Side-chain swaps in a nanobody against the mutator protein MutT4

The target, MutT4: MIREGEERRVYILGYIEELRKVVGTRPLILVGSAIIILNDNQEVLLQYRSDTYDWGVPGGAMELGETTEETARRELFEETGLNAKIMQFIGVLSGKEVYFQYPNGDEIFNVIHLYQGHHVSGELRLDHEGLQLQYFPVDKLPNLNKTTEKILQKFLYALTE

The starting nanobody: QVQLVESGGGLVQAGGSLRLSCAASGRDFSKYNFGWFRQAPGKERDIVAAIQWDEGNTYYADSVKGRFTISRDNAKNTVYLQMNSLKPEDTAVYYCNAVDPSSNPRLSIYSWGQGTQVTVSS

Folding the sequences together gives this model.
Amino acid sequence: MIREGEERRVYILGYIEELRKVVGTRPLILVGSAIIILNDNQEVLLQYRSDTYDWGVPGGAMELGETTEETARRELFEETGLNAKIMQFIGVLSGKEVYFQYPNGDEIFNVIHLYQGHHVSGELRLDHEGLQLQYFPVDKLPNLNKTTEKILQKFLYALTE
Amino acid sequence: QVQLVESGGGLVQAGGSLRLSCAASGRDFSKYNFGWFRQAPGKERDIVAAIQWDEGNTYYADSVKGRFTISRDNAKNTVYLQMNSLKPEDTAVYYCNAVDPSSNPRLSIYSWGQGTQVTVSS
Repeated sequence: MIREGEERRVYILGYIEELRKVVGTRPLILVGSAIIILNDNQEVLLQYRSDTYDWGVPGGAMELGETTEETARRELFEETGLNAKIMQFIGVLSGKEVYFQYPNGDEIFNVIHLYQGHHVSGELRLDHEGLQLQYFPVDKLPNLNKTTEKILQKFLYALTE
Repeated sequence: QVQLVESGGGLVQAGGSLRLSCAASGRDFSKYNFGWFRQAPGKERDIVAAIQWDEGNTYYADSVKGRFTISRDNAKNTVYLQMNSLKPEDTAVYYCNAVDPSSNPRLSIYSWGQGTQVTVSS
């Protein structure tokens, strides 16, 4: 089978992609990062996902050799085109509240490292995994995926301390 | 893998209604997320409405909220888009989409129909 040429994306498959090919749908603990971006009007950046058809914060799974901050920066840029000079760590979400089962039977328990990005640069740009990018006032949020609901609850709670 | 065929498009006067159908063939219809998209000439393809597999939660673009309704009939393997109070700016080719999502988005499987033309005259 030919796996050469610029089809090198077969050779750059991520850690989870390769792992799923071996373990199938068995439960995995997925370590990843999520990123809160606020604009000058204190509106939060959300992405409408092309796969799950729900709104969520930018984010994704850690690749081998990355720190959680490197994951946050990579996912932010890949999904939104944005860079943040400062990634402020907010906290971690884990446990059964961040469990999800996909229609294909895949099961995950997330460990999500939450960051807020500051000093943001770049221009918003969709990738193939997103259908819309939009800022929302925190008091007028759309229907969020359950994980993002918990992420935003933790973020907003951290603001009130 | 699923194959999708859209129908029900056509020419309609502003204020009128159309019902689009998306017939799906293949296995496991009930496990797919479905969406309706549209593309006007010279424009990018935009999402119009979506319906999730597990709870049937729906999404509507702001431009169609209150006028369009997405639904699914698992017994007939069909997704519908009821379009009411049509406006000339709704003129586009409408596409049906099915997604079999994965825990890794790069492994999700996407299927698209060929599209059906909707033209709304003023």

In the starting model, the nanobody's framework and CDR loops gathered around target Y53 and nearby Y48, D51 and L131. CDR3 also reached the target stretch from Y102 to D106 and a helix bearing E17 and R20. Numbering runs sequentially along each chain and follows no antibody scheme.

Every structure and every effect on binding here was computed, and none was measured. Each candidate was built on the best design so far, the incumbent, and compared with it. Swapped residues always belong to the nanobody.

The first candidate carried S102G, removing a CDR3 hydroxyl that hydrogen-bonded to target D106. The swap was predicted to be harmful. No reliable pose emerged, so the missing bond is only a possible cause.

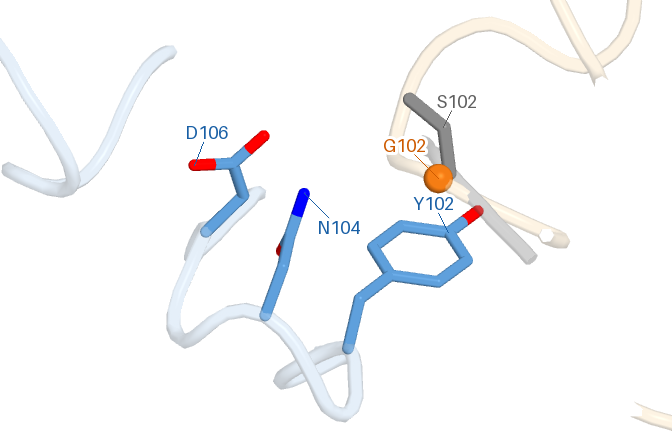
S102G near target Y102, N104 and D106, with the old side chain gray, the new residue orange and target residues blue. The close-ups each come from a single predicted structure, whose polar contacts are dashed; a bond that most other predictions lack is treated as absent in the text.

P105R replaced a CDR3 proline resting against target E129. It was predicted to be very harmful, and the nanobody could not be placed with confidence. The loop may have needed proline's rigidity, or lacked room for arginine.

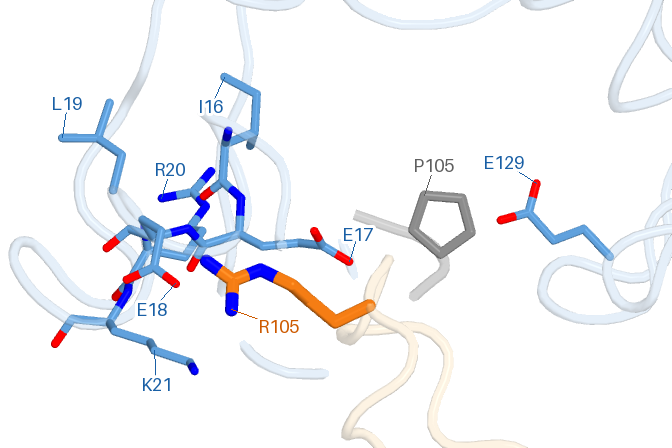
P105R laid onto the incumbent's pose, with target I16 through K21 and E129.

V99L enlarged a CDR3 side chain lying against target D51 and Y53. Though chemically modest, it was predicted to do great harm. The pose became uncertain, perhaps because leucine fitted these surroundings less easily than compact valine.

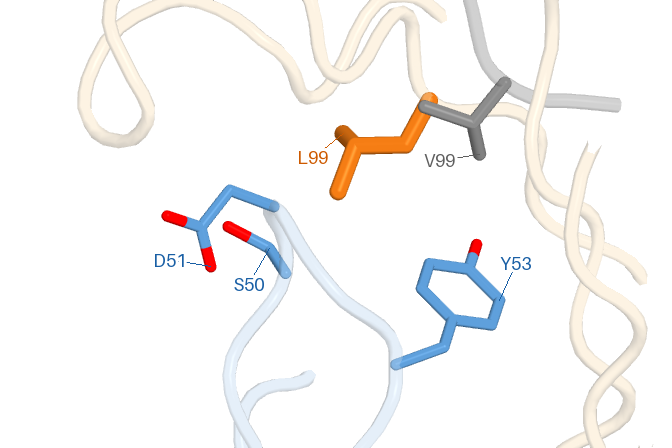
V99L beside target S50, D51 and Y53.

N104I, R106S and L107S changed the CDR3 residues facing the target helix. The asparagine had touched target I16 and E17, the arginine had formed a salt bridge with E17, and the leucine had leaned on E17 and R20. Together the swaps were predicted to be very harmful, leaving no dependable pose. A weakened hold on the helix is plausible, but no single swap can be blamed.

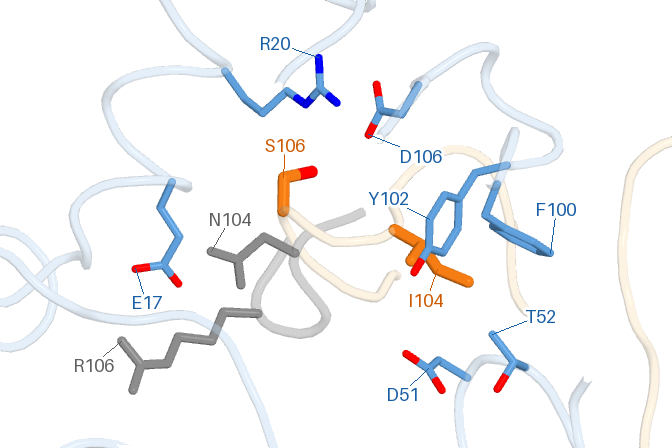
R106S and N104I laid onto the incumbent's pose, near target E17, R20, D51 and Y102.

Y110R exchanged a CDR3 tyrosine that hydrogen-bonded to target S50 and touched D51. Predicted to be helpful, it gave a new incumbent. Arginine kept the S50 bond, though nanobody R106 lost its packing against target E17. A positive charge may suit the surroundings of acidic target D51.

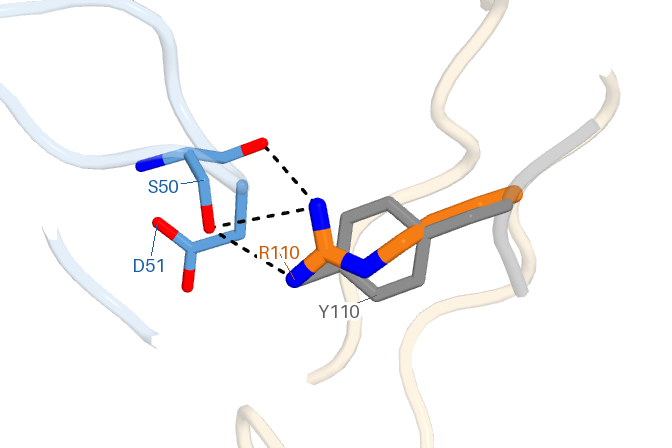
Y110R beside target S50 and D51.

Next came N33S in CDR1 with S102G and N104S in CDR3. Nanobody N33 had bonded to the target D51 backbone and touched Y53. Nanobody S102 by now only grazed the target, while nanobody N104 lay against target I16. The trio was predicted to be helpful and was carried forward.

The new S33 kept only the Y53 contact, and S104 added a hydrogen bond to target E17, while nanobody Q52 lost its bonds to target T52 and D54. Credit cannot be divided among the swaps. Still, S102G had been unfavorable alone, so its cost may have faded once its bond was gone, or been outweighed.

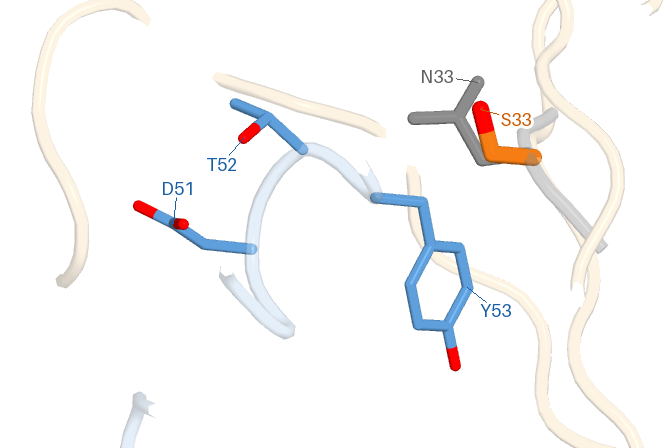
N33S beside target D51, T52 and Y53.

D100L replaced a CDR3 aspartate that scarcely reached target P103 and N104. This swap was predicted to be very helpful and joined the incumbent. Leucine settled against both residues, and nanobody P101 gained a backbone-to-backbone hydrogen bond with target N104. A nonpolar side chain probably covered the target proline better than a carboxylate, which is costly to take out of water.

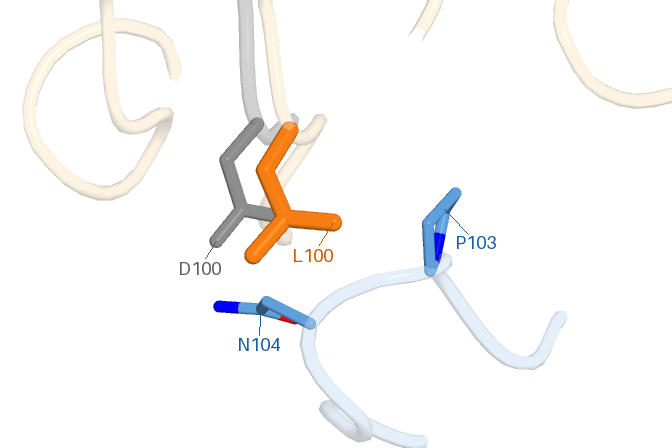
D100L beside target P103 and N104.

G102I added a branched side chain where glycine skimmed target Y102, N104 and D106. The change was predicted to be harmful. Isoleucine touched target N104, but the backbone bond from nanobody P101 vanished, as did the bond from nanobody S104 to target E17. The bulk seems to have displaced the loop.

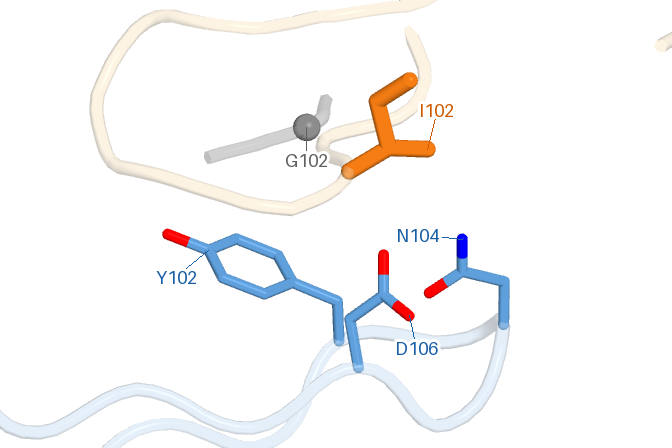
G102I near target Y102, N104 and D106.

G35Y, D54I and S103D spanned the three CDRs. The glycine had hardly met target Y53, and the aspartate had paired with target K146. The serine had hydrogen-bonded to target R20 and D106 while touching Y102. The set was predicted to be very harmful and gave no trustworthy pose. Crowding, a lost salt bridge or repulsion from target D106 could each have contributed.

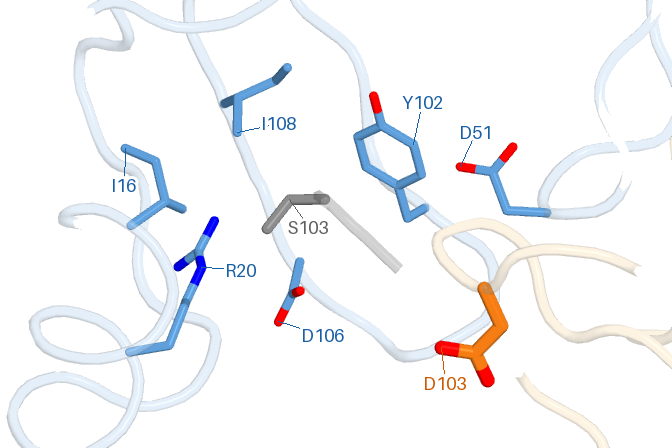
S103D laid onto the incumbent's pose, near target R20, Y102 and D106.

Another candidate combined Y59S, V99L and L107V. The CDR2 tyrosine had rested on target Y48 and W55, the valine on D51 and Y53, and the leucine on E17 and R20. Harm was predicted. S59 hydrogen-bonded to target Y48 but no longer reached W55, while L99 and V107 kept their partners and L99 added target T52. Lost aromatic packing may have mattered, though V99L was already suspect.

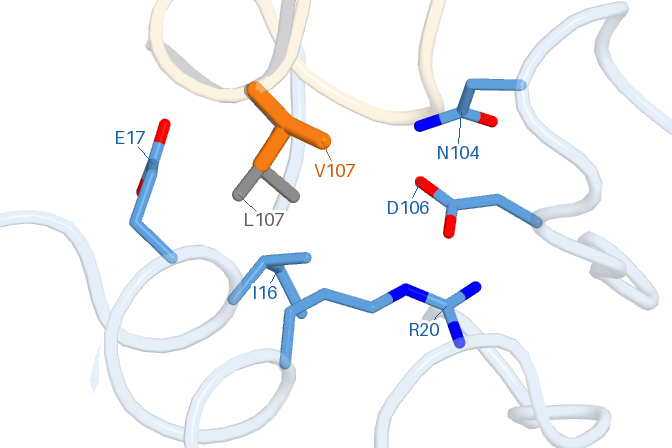
L107V near target I16, E17 and R20.

P101L replaced the CDR3 proline that touched target T52 and P103 and bonded through its backbone to N104. It was predicted to be harmless but no improvement, so the incumbent stayed. Leucine kept that bond and also reached target D51 and Y102, while other CDR3 residues lost contact with D51. Gains and losses may have cancelled.

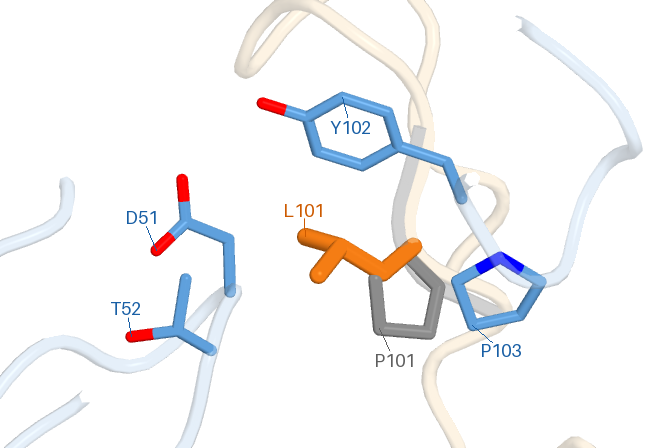
P101L among target D51, T52, Y102 and P103.

L100H, P101W and S103V came together. The leucine had covered target P103 and N104, the proline had made the backbone bond to N104, and the serine had bridged R20 and D106. This combination was predicted to be severely harmful. H100 and W101 made ample contact, but the N104 backbone bond was gone, and V103 touched target Y102 and I108 without serine's hydrogen bonds. Extra packing apparently could not replace those polar links.

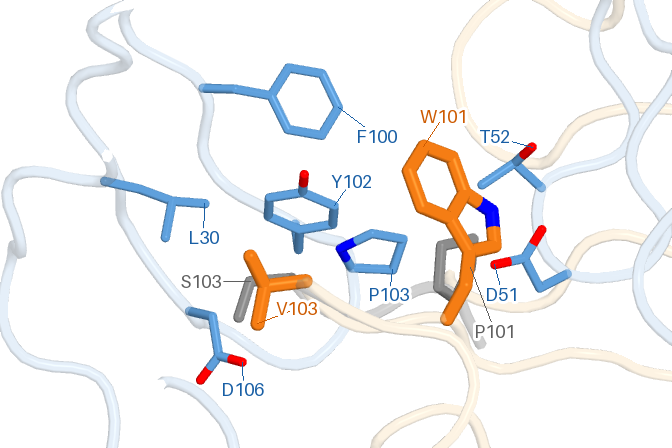
S103V and P101W near target F100, Y102, P103 and D106.

Q52R, G102I and R110T followed. The CDR2 glutamine had touched target Y53 and bonded to its backbone, the glycine had made little contact, and the arginine had lain against target D51. The swaps were predicted to be harmful. R52 gained a salt bridge with target D54, but T110 found no lasting partner. Nanobody P101 lost its backbone bond, as with G102I alone, suggesting a shared cause.

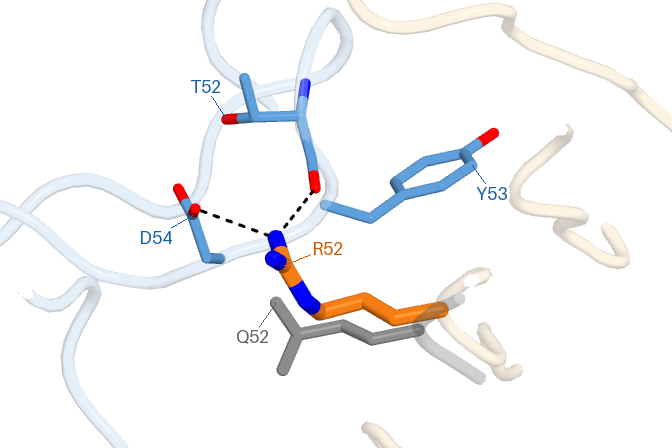
Q52R beside target T52, Y53 and D54.

V99T put a hydroxyl in place of a methyl group on the valine touching target D51 and Y53. It was predicted to be harmful. Threonine kept D51 but lost Y53. Since the two side chains have similar shapes, the target ring probably favored a nonpolar neighbor here.

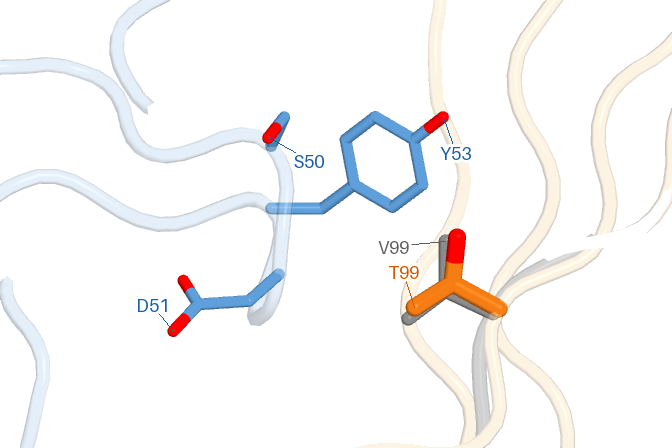
V99T beside target S50, D51 and Y53.

V99P, S103A and L107E altered that same valine, the serine bonded to target R20 and D106, and the leucine against target E17 and R20. Great harm was predicted. P99 kept valine's partners, but A103 made only glancing contact and E107 made none consistently. Nanobody N97 also lost its hydrogen bond to target Y53. The missing hydroxyl and a negative charge near target E17 were both plausible causes.

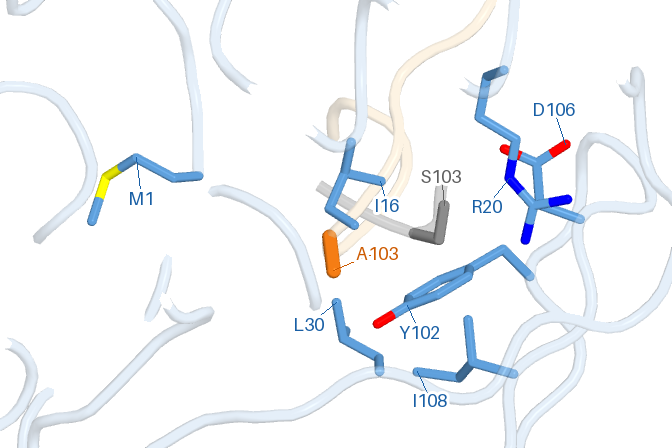
S103A near target I16, R20, L30, Y102 and D106.

P101G removed the proline ring lying against target T52 and P103. The swap was predicted to be harmless, with no gain, and was not kept. Glycine gave up the packing but preserved the backbone bond to target N104. As with P101L, the backbone appeared to matter more than the side chain.

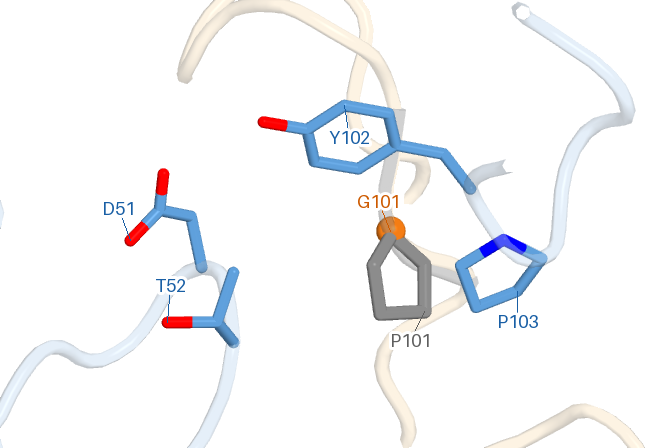
P101G among target D51, T52, Y102 and P103.

R110H exchanged the arginine resting on target D51. Predicted to be harmless and about level with the incumbent, it was not adopted. Histidine leaned on target S50 instead, possibly an even trade, which suggested that a full positive charge was not essential.

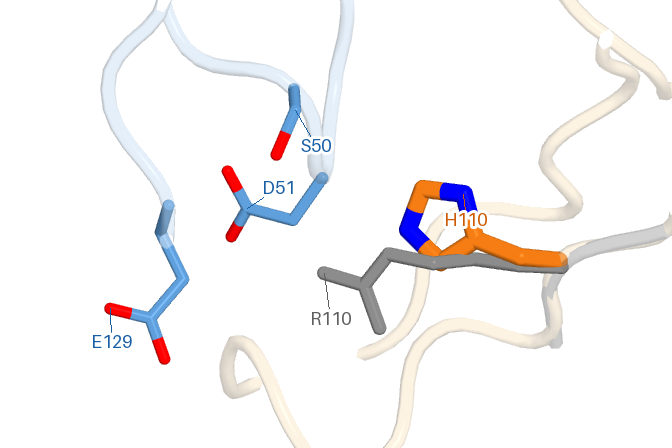
R110H near target S50, D51 and E129.

S33L and F34I in CDR1 were combined with D54E in CDR2. The serine had touched target Y53, the phenylalanine had barely approached it, and the aspartate had formed the salt bridge with target K146. This candidate was predicted to be very harmful. L33 reached target T52 and Y53, I34 stayed marginal, and E54 lost the salt bridge despite keeping the charge. Glutamate's extra length or a disturbed CDR1 could have been responsible.

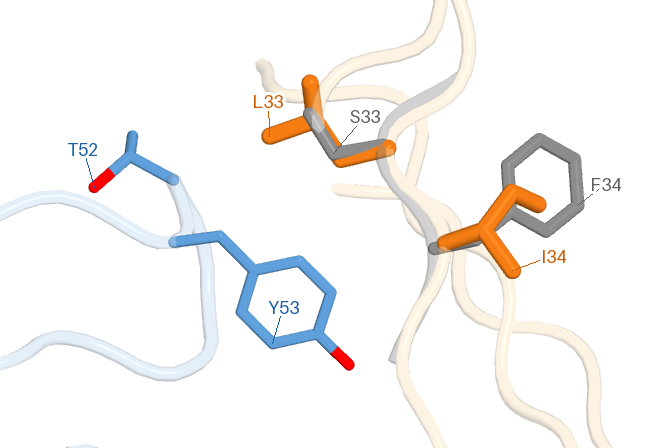
S33L and F34I beside target T52 and Y53.

The best design overall carried N33S, D100L, S102G, N104S and Y110R. Its interface was modelled with confidence, and it was predicted to bind far better than the start.

Its sequence: QVQLVESGGGLVQAGGSLRLSCAASGRDFSKYSFGWFRQAPGKERDIVAAIQWDEGNTYYADSVKGRFTISRDNAKNTVYLQMNSLKPEDTAVYYCNAVLPGSSPRLSIRSWGQGTQVTVSS

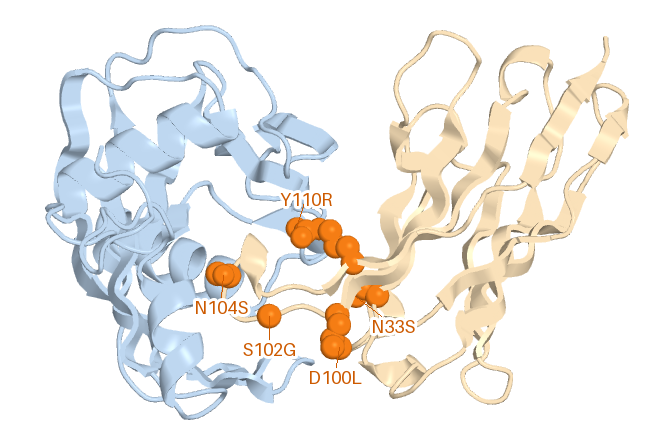
The final complex, with the target pale blue, the nanobody pale orange and the changed side chains as orange spheres.

The predictions favored a nanobody that surrounded target Y53 with nonpolar F37, I47 and V99, offered it a hydrogen bond from N97, and laid aromatic Y59 against target Y48 and W55. The clearest single gain came from leucine at nanobody position 100, against target P103 and N104. Small residues at 33, 102 and 104 were favored as a group, and proline was preferred to arginine at 105. Position 110 accepted arginine or histidine, and 101 tolerated side chains that preserved its backbone bond.

Combined swaps suggested, less firmly, keeping nanobody S103 between target R20 and D106, nanobody L107 against the helix, and nanobody D54 opposite target K146. The predictions disfavored bulk at nanobody position 102, a larger or more polar residue at 99, and added packing that came at the cost of CDR3's hydrogen bonds.